Designing a nanobody against ClpS

The target is bacterial ClpS, an adaptor that delivers proteins to the Clp protease. The site is a helical surface mixing hydrophobic, acidic and other polar side chains.

Target sequence: MPAEVEEVVDDVNTDIEQPAKVILFNDEWHTFDEVINQILKAVKCTRDKAELLTLEVHNTGKACVFEGQMSDCLSVSSILEEIALHTQIEY

Starting nanobody: EVQLVESGGGLVQAGGSLRLSCVASGIISEDTIIAWYRQPPGNERDWVATIYKSHTVYADSVKGRFTVSRDNAKNTLYLQMNSLEPEDTATYYCWDDDNRIWGQGTLVTVSS

The predicted pose of the binder on its target:
């Protein structure tokens, strides 16, 4: 019977653990379609959502394209960066 | 070639409303990314809003007060500006992102 409750390792998030975010930044050398298709691949959202996110990145310079657990954010960021898009993970 | 002509600017009191138009002389499709920008006196041109297909995106400073729309039959883009503030004073420009073309601009002055 595992009573290892001891997991209190992480300095206690007395707050609820906040999900991490993947931020996608604009660049001047990818086409709209390239960005849309990569968001579809990475985030697995609807095409309408990917178009909206791409438009937001285009006009405001960046957008949060995914929010979730760190492991998922790393996967999303990795896929976006396969075509040299610039991302950051915020937590 | 597409040419863009803005109209509808003028003097309006704070809290008032104004509707700008941008008429394109050539054919634009719903896939054309078209935007409104504004240039306050003595400042750089700032992005205001963009429309692409059915998607619209707004700068934070105008969200909830400005609405962009399009009438494809008239090749016309609209900017409805409500709850105007003196800080909205600027020359407003229409921008065709695909063709990289600016309109001539229309001046909006919001007085207190």

Every structure here, and every gain or loss, is estimated by computation rather than measured. Numbering is sequential along each chain, with no antibody scheme. Each round makes replacements in the incumbent, the best binder so far.

What affinity change should we expect from Y to L at position 52 with D to L at position 97? Y52, in CDR2, rests against target F32, E51 and L55; D97, in CDR3, hydrogen-bonds to target H58. A large decrease is predicted. No reliable binding arrangement emerges, and losing either the ring or the hydrogen bond could be responsible.

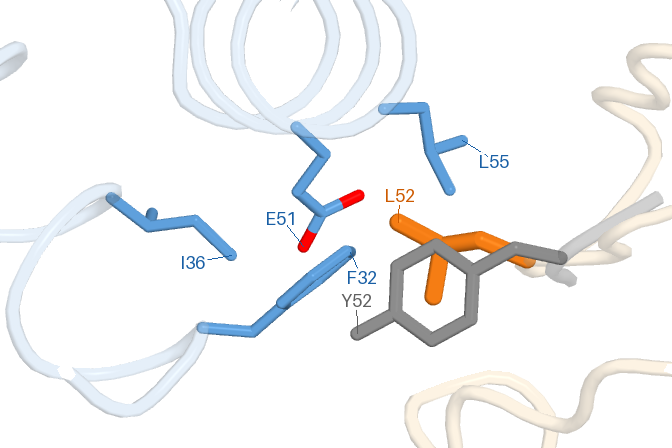
Y to L at position 52, with the old side chain gray, the new one orange, and target F32, I36, E51 and L55 blue. Here and below, any dashes link polar atoms that lie close in one sampled model; the text counts only contacts that most of the models share.

How would you rate K to T at position 53 with T to I at position 56? In CDR2, K53 forms a salt bridge with target E51, while T56 grazes target L52. Harmful, the prediction says. The variant cannot be placed confidently, perhaps because the charge pairing is gone.

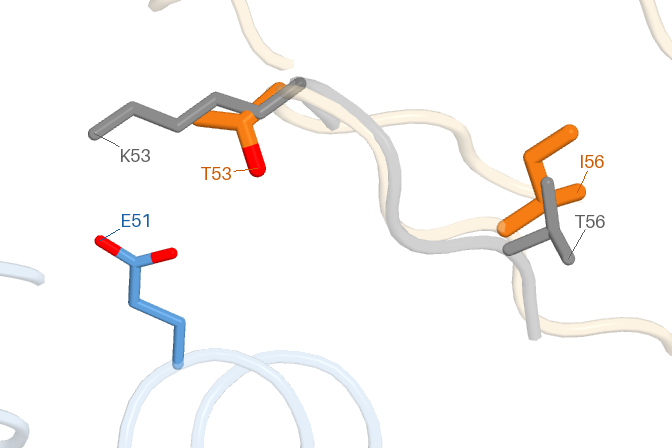
K to T at position 53 and T to I at position 56, with target E51.

How does H to F at position 55 compare with the incumbent? This CDR2 histidine lies against target D48, E51 and L52, hydrogen-bonding to E51. The variant falls short in predicted affinity. Its placement is uncertain, but phenylalanine cannot make that bond, so a ring alone seems insufficient.

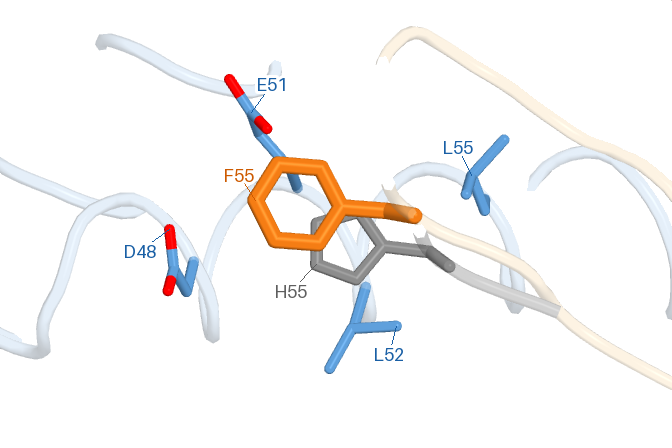
H to F at position 55, with target D48, E51, L52 and L55.

What happens to recognition with T to M at position 32, in CDR1, and S to H at position 54, in CDR2? Neither original residue steadily touches the target. Predicted recognition improves, and both replacements are kept. Binder H54 hydrogen-bonds to target D48, while M32 makes no steady contact. The bond is a plausible cause, though neither replacement is tested alone.

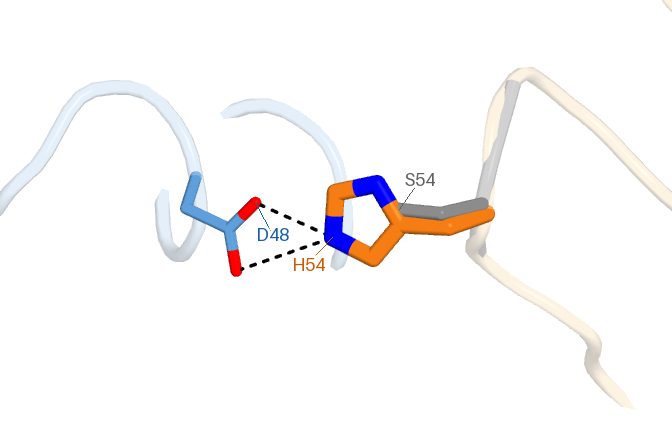
S to H at position 54, with target D48.

Which way does affinity move with Y to G at position 52 and D to E at position 97? The tyrosine meets target F32, E51 and L55, and the aspartate bonds to target H58. It is predicted to drop sharply, with no dependable pose. Glycine removes the packing surface, and the longer glutamate may misplace its charge.

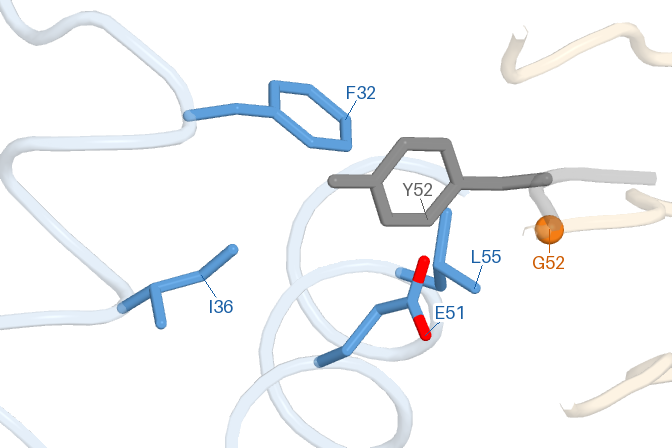
Y to G at position 52, with target F32, I36, E51 and L55.

How should we judge H to W at position 55? The histidine touches target L52 and hydrogen-bonds to target E51 and the backbone of D48. Very harmful to predicted binding. No convincing complex results; tryptophan may be too bulky to reproduce those bonds.

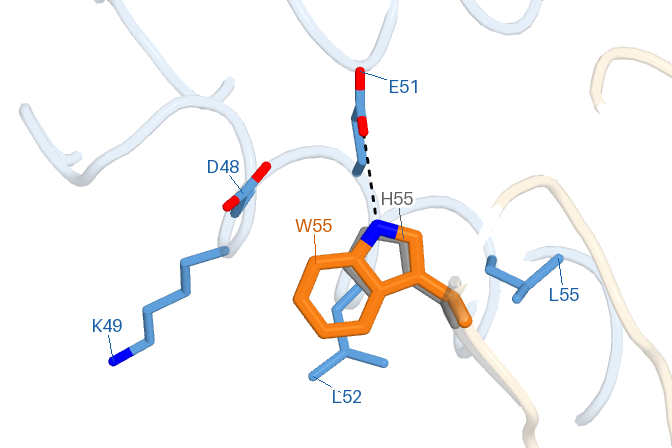
H to W at position 55, with target D48, K49, E51, L52 and L55.

Where does I to L at position 33, with D to L at position 97, stand against the incumbent? I33, in CDR1, leans on target F32, and D97 bonds to target H58. Far behind in computed affinity, and without a trustworthy pose. Altered branching beside F32 or the lost hydrogen bond might explain it.

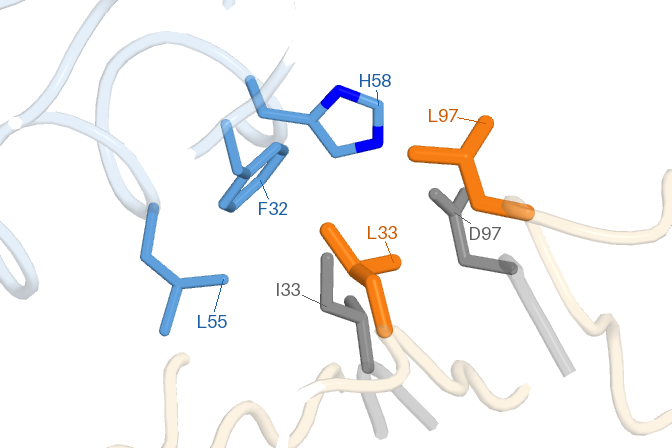
I to L at position 33 and D to L at position 97, with target F32, L55 and H58.

How does recognition respond to Y to R at position 52 and H to P at position 54? The tyrosine covers target F32, E51 and L55; the histidine bonds to target D48. Modelled recognition suffers badly, and the pose is unresolved. Arginine may bring charge to a largely hydrophobic patch, while proline cannot donate a hydrogen bond and may distort the loop.

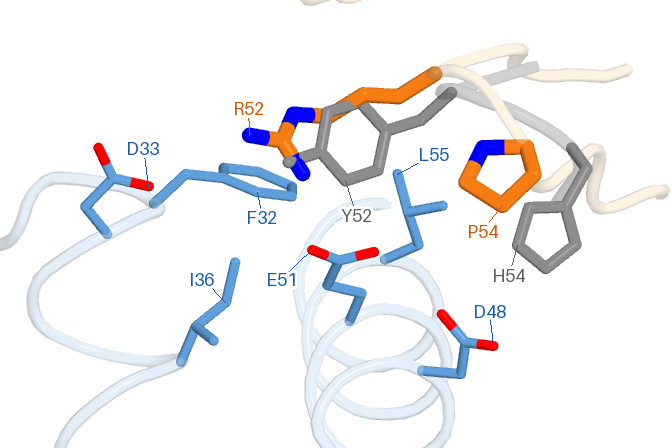
Y to R at position 52 and H to P at position 54, with target residues including F32, D48, E51 and L55.

What change do you expect from Y to W at position 52, where tyrosine contacts target F32, E51 and L55? An increase in predicted affinity, giving a new incumbent. Tryptophan touches the same residues, and its broader ring probably covers them better. Elsewhere, binder K53 no longer sits near the like-charged target R47, and binder H55 loses its bond to the backbone of target D48.

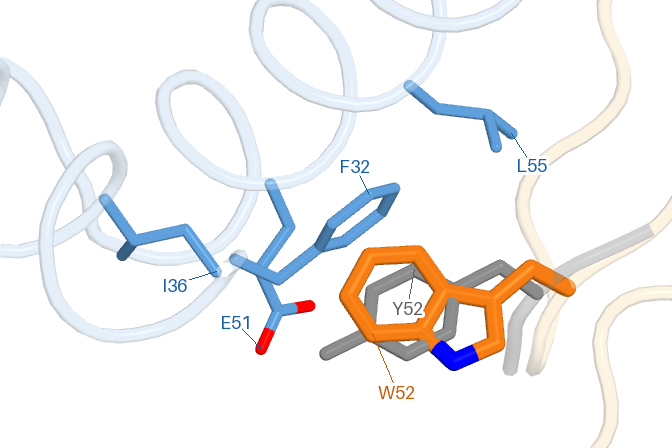
Y to W at position 52, with target F32, I36, E51 and L55.

What is your verdict on H to N at position 55, where histidine touches target D48, E51 and L52 and bonds to E51? Strongly harmful, by the computed estimate. Asparagine still touches E51 and L52 but loses D48 and the hydrogen bond, although binder W52 now reaches target I36. Polarity without histidine's shape and reach appears inadequate.

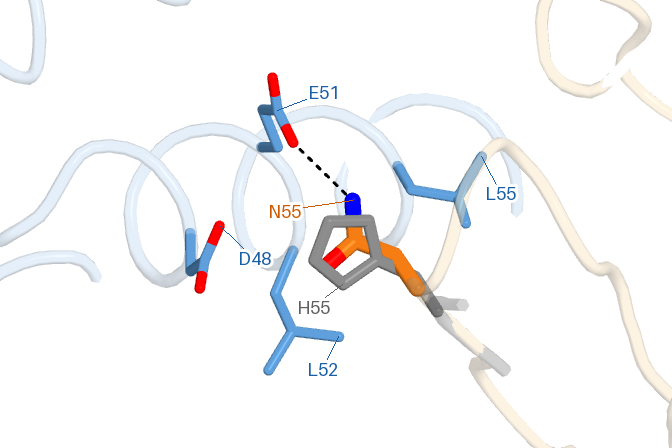
H to N at position 55, with target D48, E51, L52 and L55.

How does H to K at position 54, with D to T at position 97, measure up? The original residues hydrogen-bond to target D48 and H58, respectively. The variant trails the incumbent in predicted affinity. Lysine forms a salt bridge with D48 and binder W52 reaches target I36, but threonine only brushes H58. That loss may outweigh the gains, or lysine may simply fit less well.

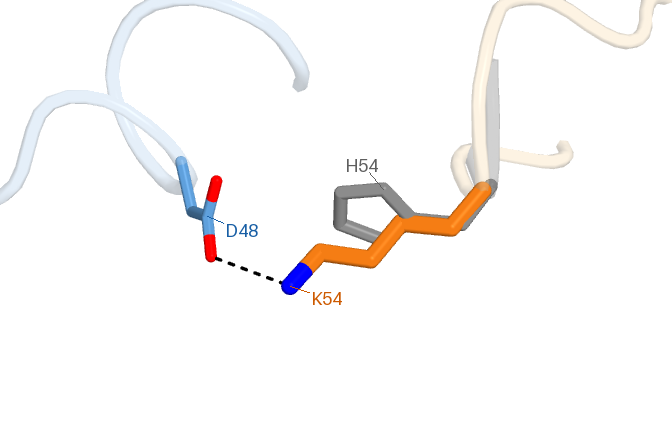
H to K at position 54, with target D48.

What do H to Y at position 55 and D to Q at position 97 do to recognition? The histidine sits against target D48, E51 and L52, bonding to E51; the aspartate bonds to target H58. Predicted recognition suffers greatly. Yet tyrosine keeps the packing and bonds to D48 and E51, and glutamine bonds to H58. The cost may lie nearby: binder H54 loses its bond to target D48, and binder V57 loses contact with target N59.

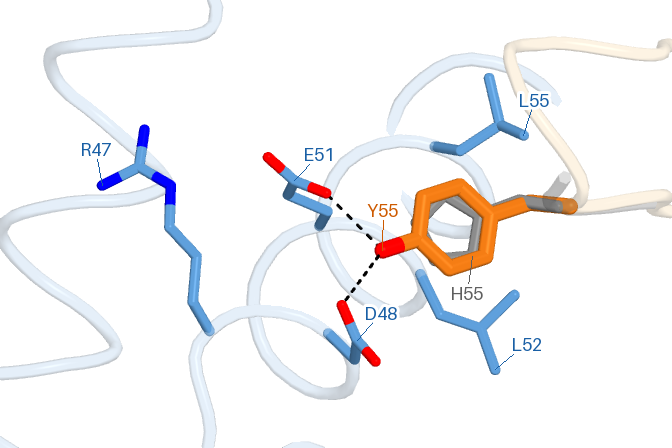
H to Y at position 55, with target R47, D48, E51, L52 and L55.

What affinity change follows S to F at position 29 with T to S at position 50? S29, in CDR1, has no steady contact; T50, in CDR2, touches target L55 and N59 and hydrogen-bonds to N59. An increase is expected, and both replacements carry forward. Serine keeps the bond, while F29 makes no lasting contact. Binder W52 gains target I36, and binder D97 settles against target H58. The smaller serine may allow a closer fit, but its effect is not isolated.

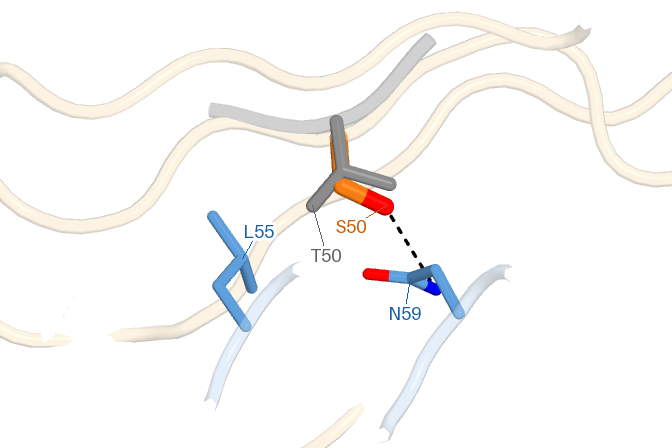
T to S at position 50, with target L55 and N59.

How would you rate S to L at position 50 with V to Y at position 57? The serine bonds to target N59; the valine, also in CDR2, rests on target L55, E56 and N59. Severely harmful to modelled binding. No reliable pose is found, possibly because larger side chains crowd the helix.

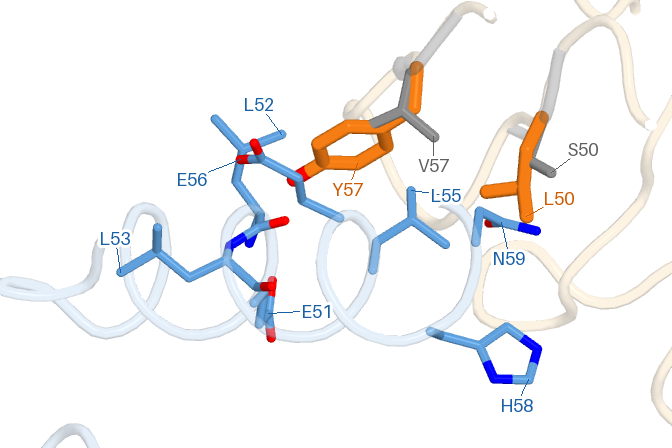
V to Y at position 57 and S to L at position 50, laid onto the earlier design's pose, with target residues including L55, E56 and N59.

How does W to Y at position 52, with N to R at position 99, compare with the incumbent? The tryptophan spans target F32, I36, E51 and L55; N99, in CDR3, has no steady partner. Predicted affinity falls far short. Tyrosine misses I36, arginine finds no steady contact, and binder D97 stops packing against target H58. This fits the earlier preference for tryptophan, though arginine may contribute.

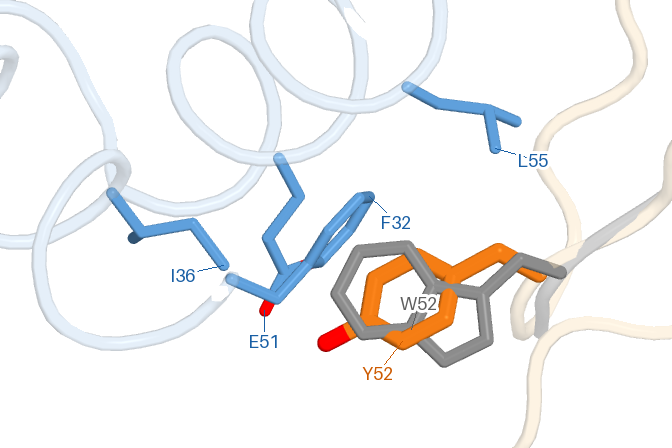
W to Y at position 52, with target F32, I36, E51 and L55.

How is recognition affected by S to R at position 50, where serine bonds to target N59? In the prediction it suffers heavily. Arginine keeps the bond and presses against target L55 and N59, but the binder's framework W47 loses target T60, and binder V57 loses target L55 and E56. The long side chain probably wedges its neighbours away.

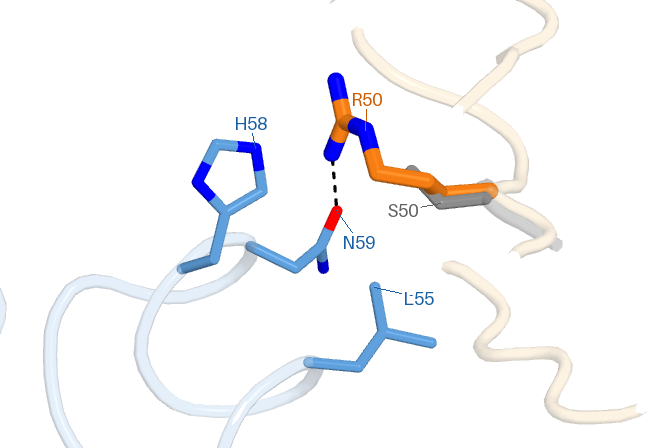
S to R at position 50, with target L55, H58 and N59.

What should we expect from S to T at position 50 with W to V at position 52? The serine bonds to target N59, and the tryptophan covers target F32, I36, E51 and L55. A large decrease in computed affinity, with no dependable placement. Since earlier incumbents accommodate threonine, losing the ring is the likelier cause.

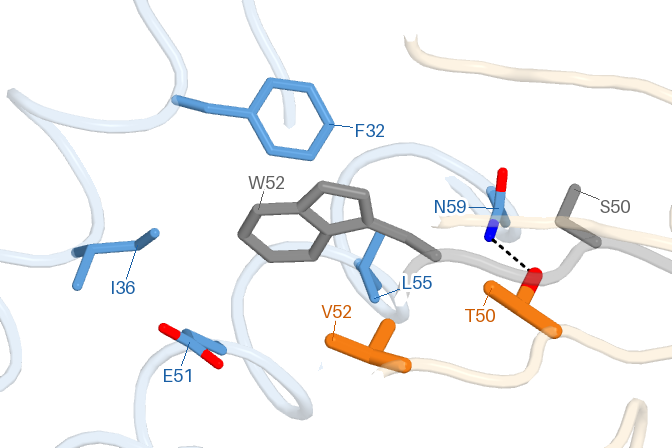
W to V at position 52 and S to T at position 50, with target F32, I36, E51, L55 and N59.

The best design overall carries S to F at position 29, T to M at position 32, T to S at position 50, Y to W at position 52 and S to H at position 54. It is predicted to bind far better than the start, with moderate confidence in its modelled interface.

Final nanobody: EVQLVESGGGLVQAGGSLRLSCVASGIIFEDMIIAWYRQPPGNERDWVASIWKHHTVYADSVKGRFTVSRDNAKNTLYLQMNSLEPEDTATYYCWDDDNRIWGQGTLVTVSS

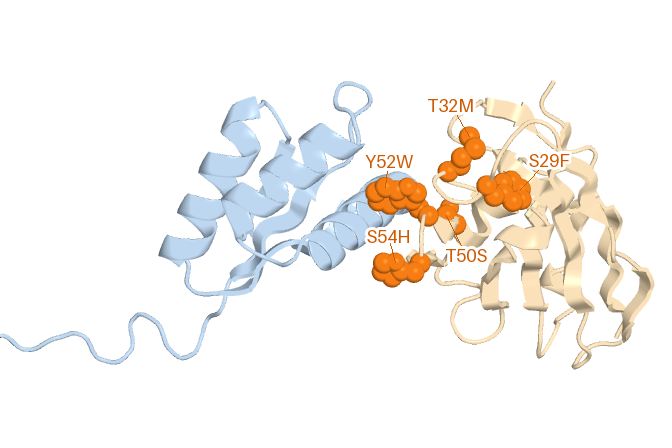
The final complex, with the target pale blue, the binder pale orange and side chains differing from the start as orange spheres.

So what does ClpS want from a binder? The predictions favor an interface carried by CDR2. They prefer tryptophan at position 52, over target F32, I36, E51 and L55, and histidine at position 55, where phenylalanine, tryptophan and asparagine each do worse. The favored design also offers hydrogen-bond donors to the target's acids, with binder H54 meeting D48 and the positive K53 meeting E51. Small side chains, binder S50 and V57, face target N59.

Around this core, the predictions favor keeping binder I33 on target F32, W47 on target N59 and T60, and D97 on target H58, although I33 and D97 are never replaced alone and W47 is never varied. They discourage losing the ring at position 52, adding bulk at position 50 and perhaps 57, and gaining a contact at the expense of neighbouring ones.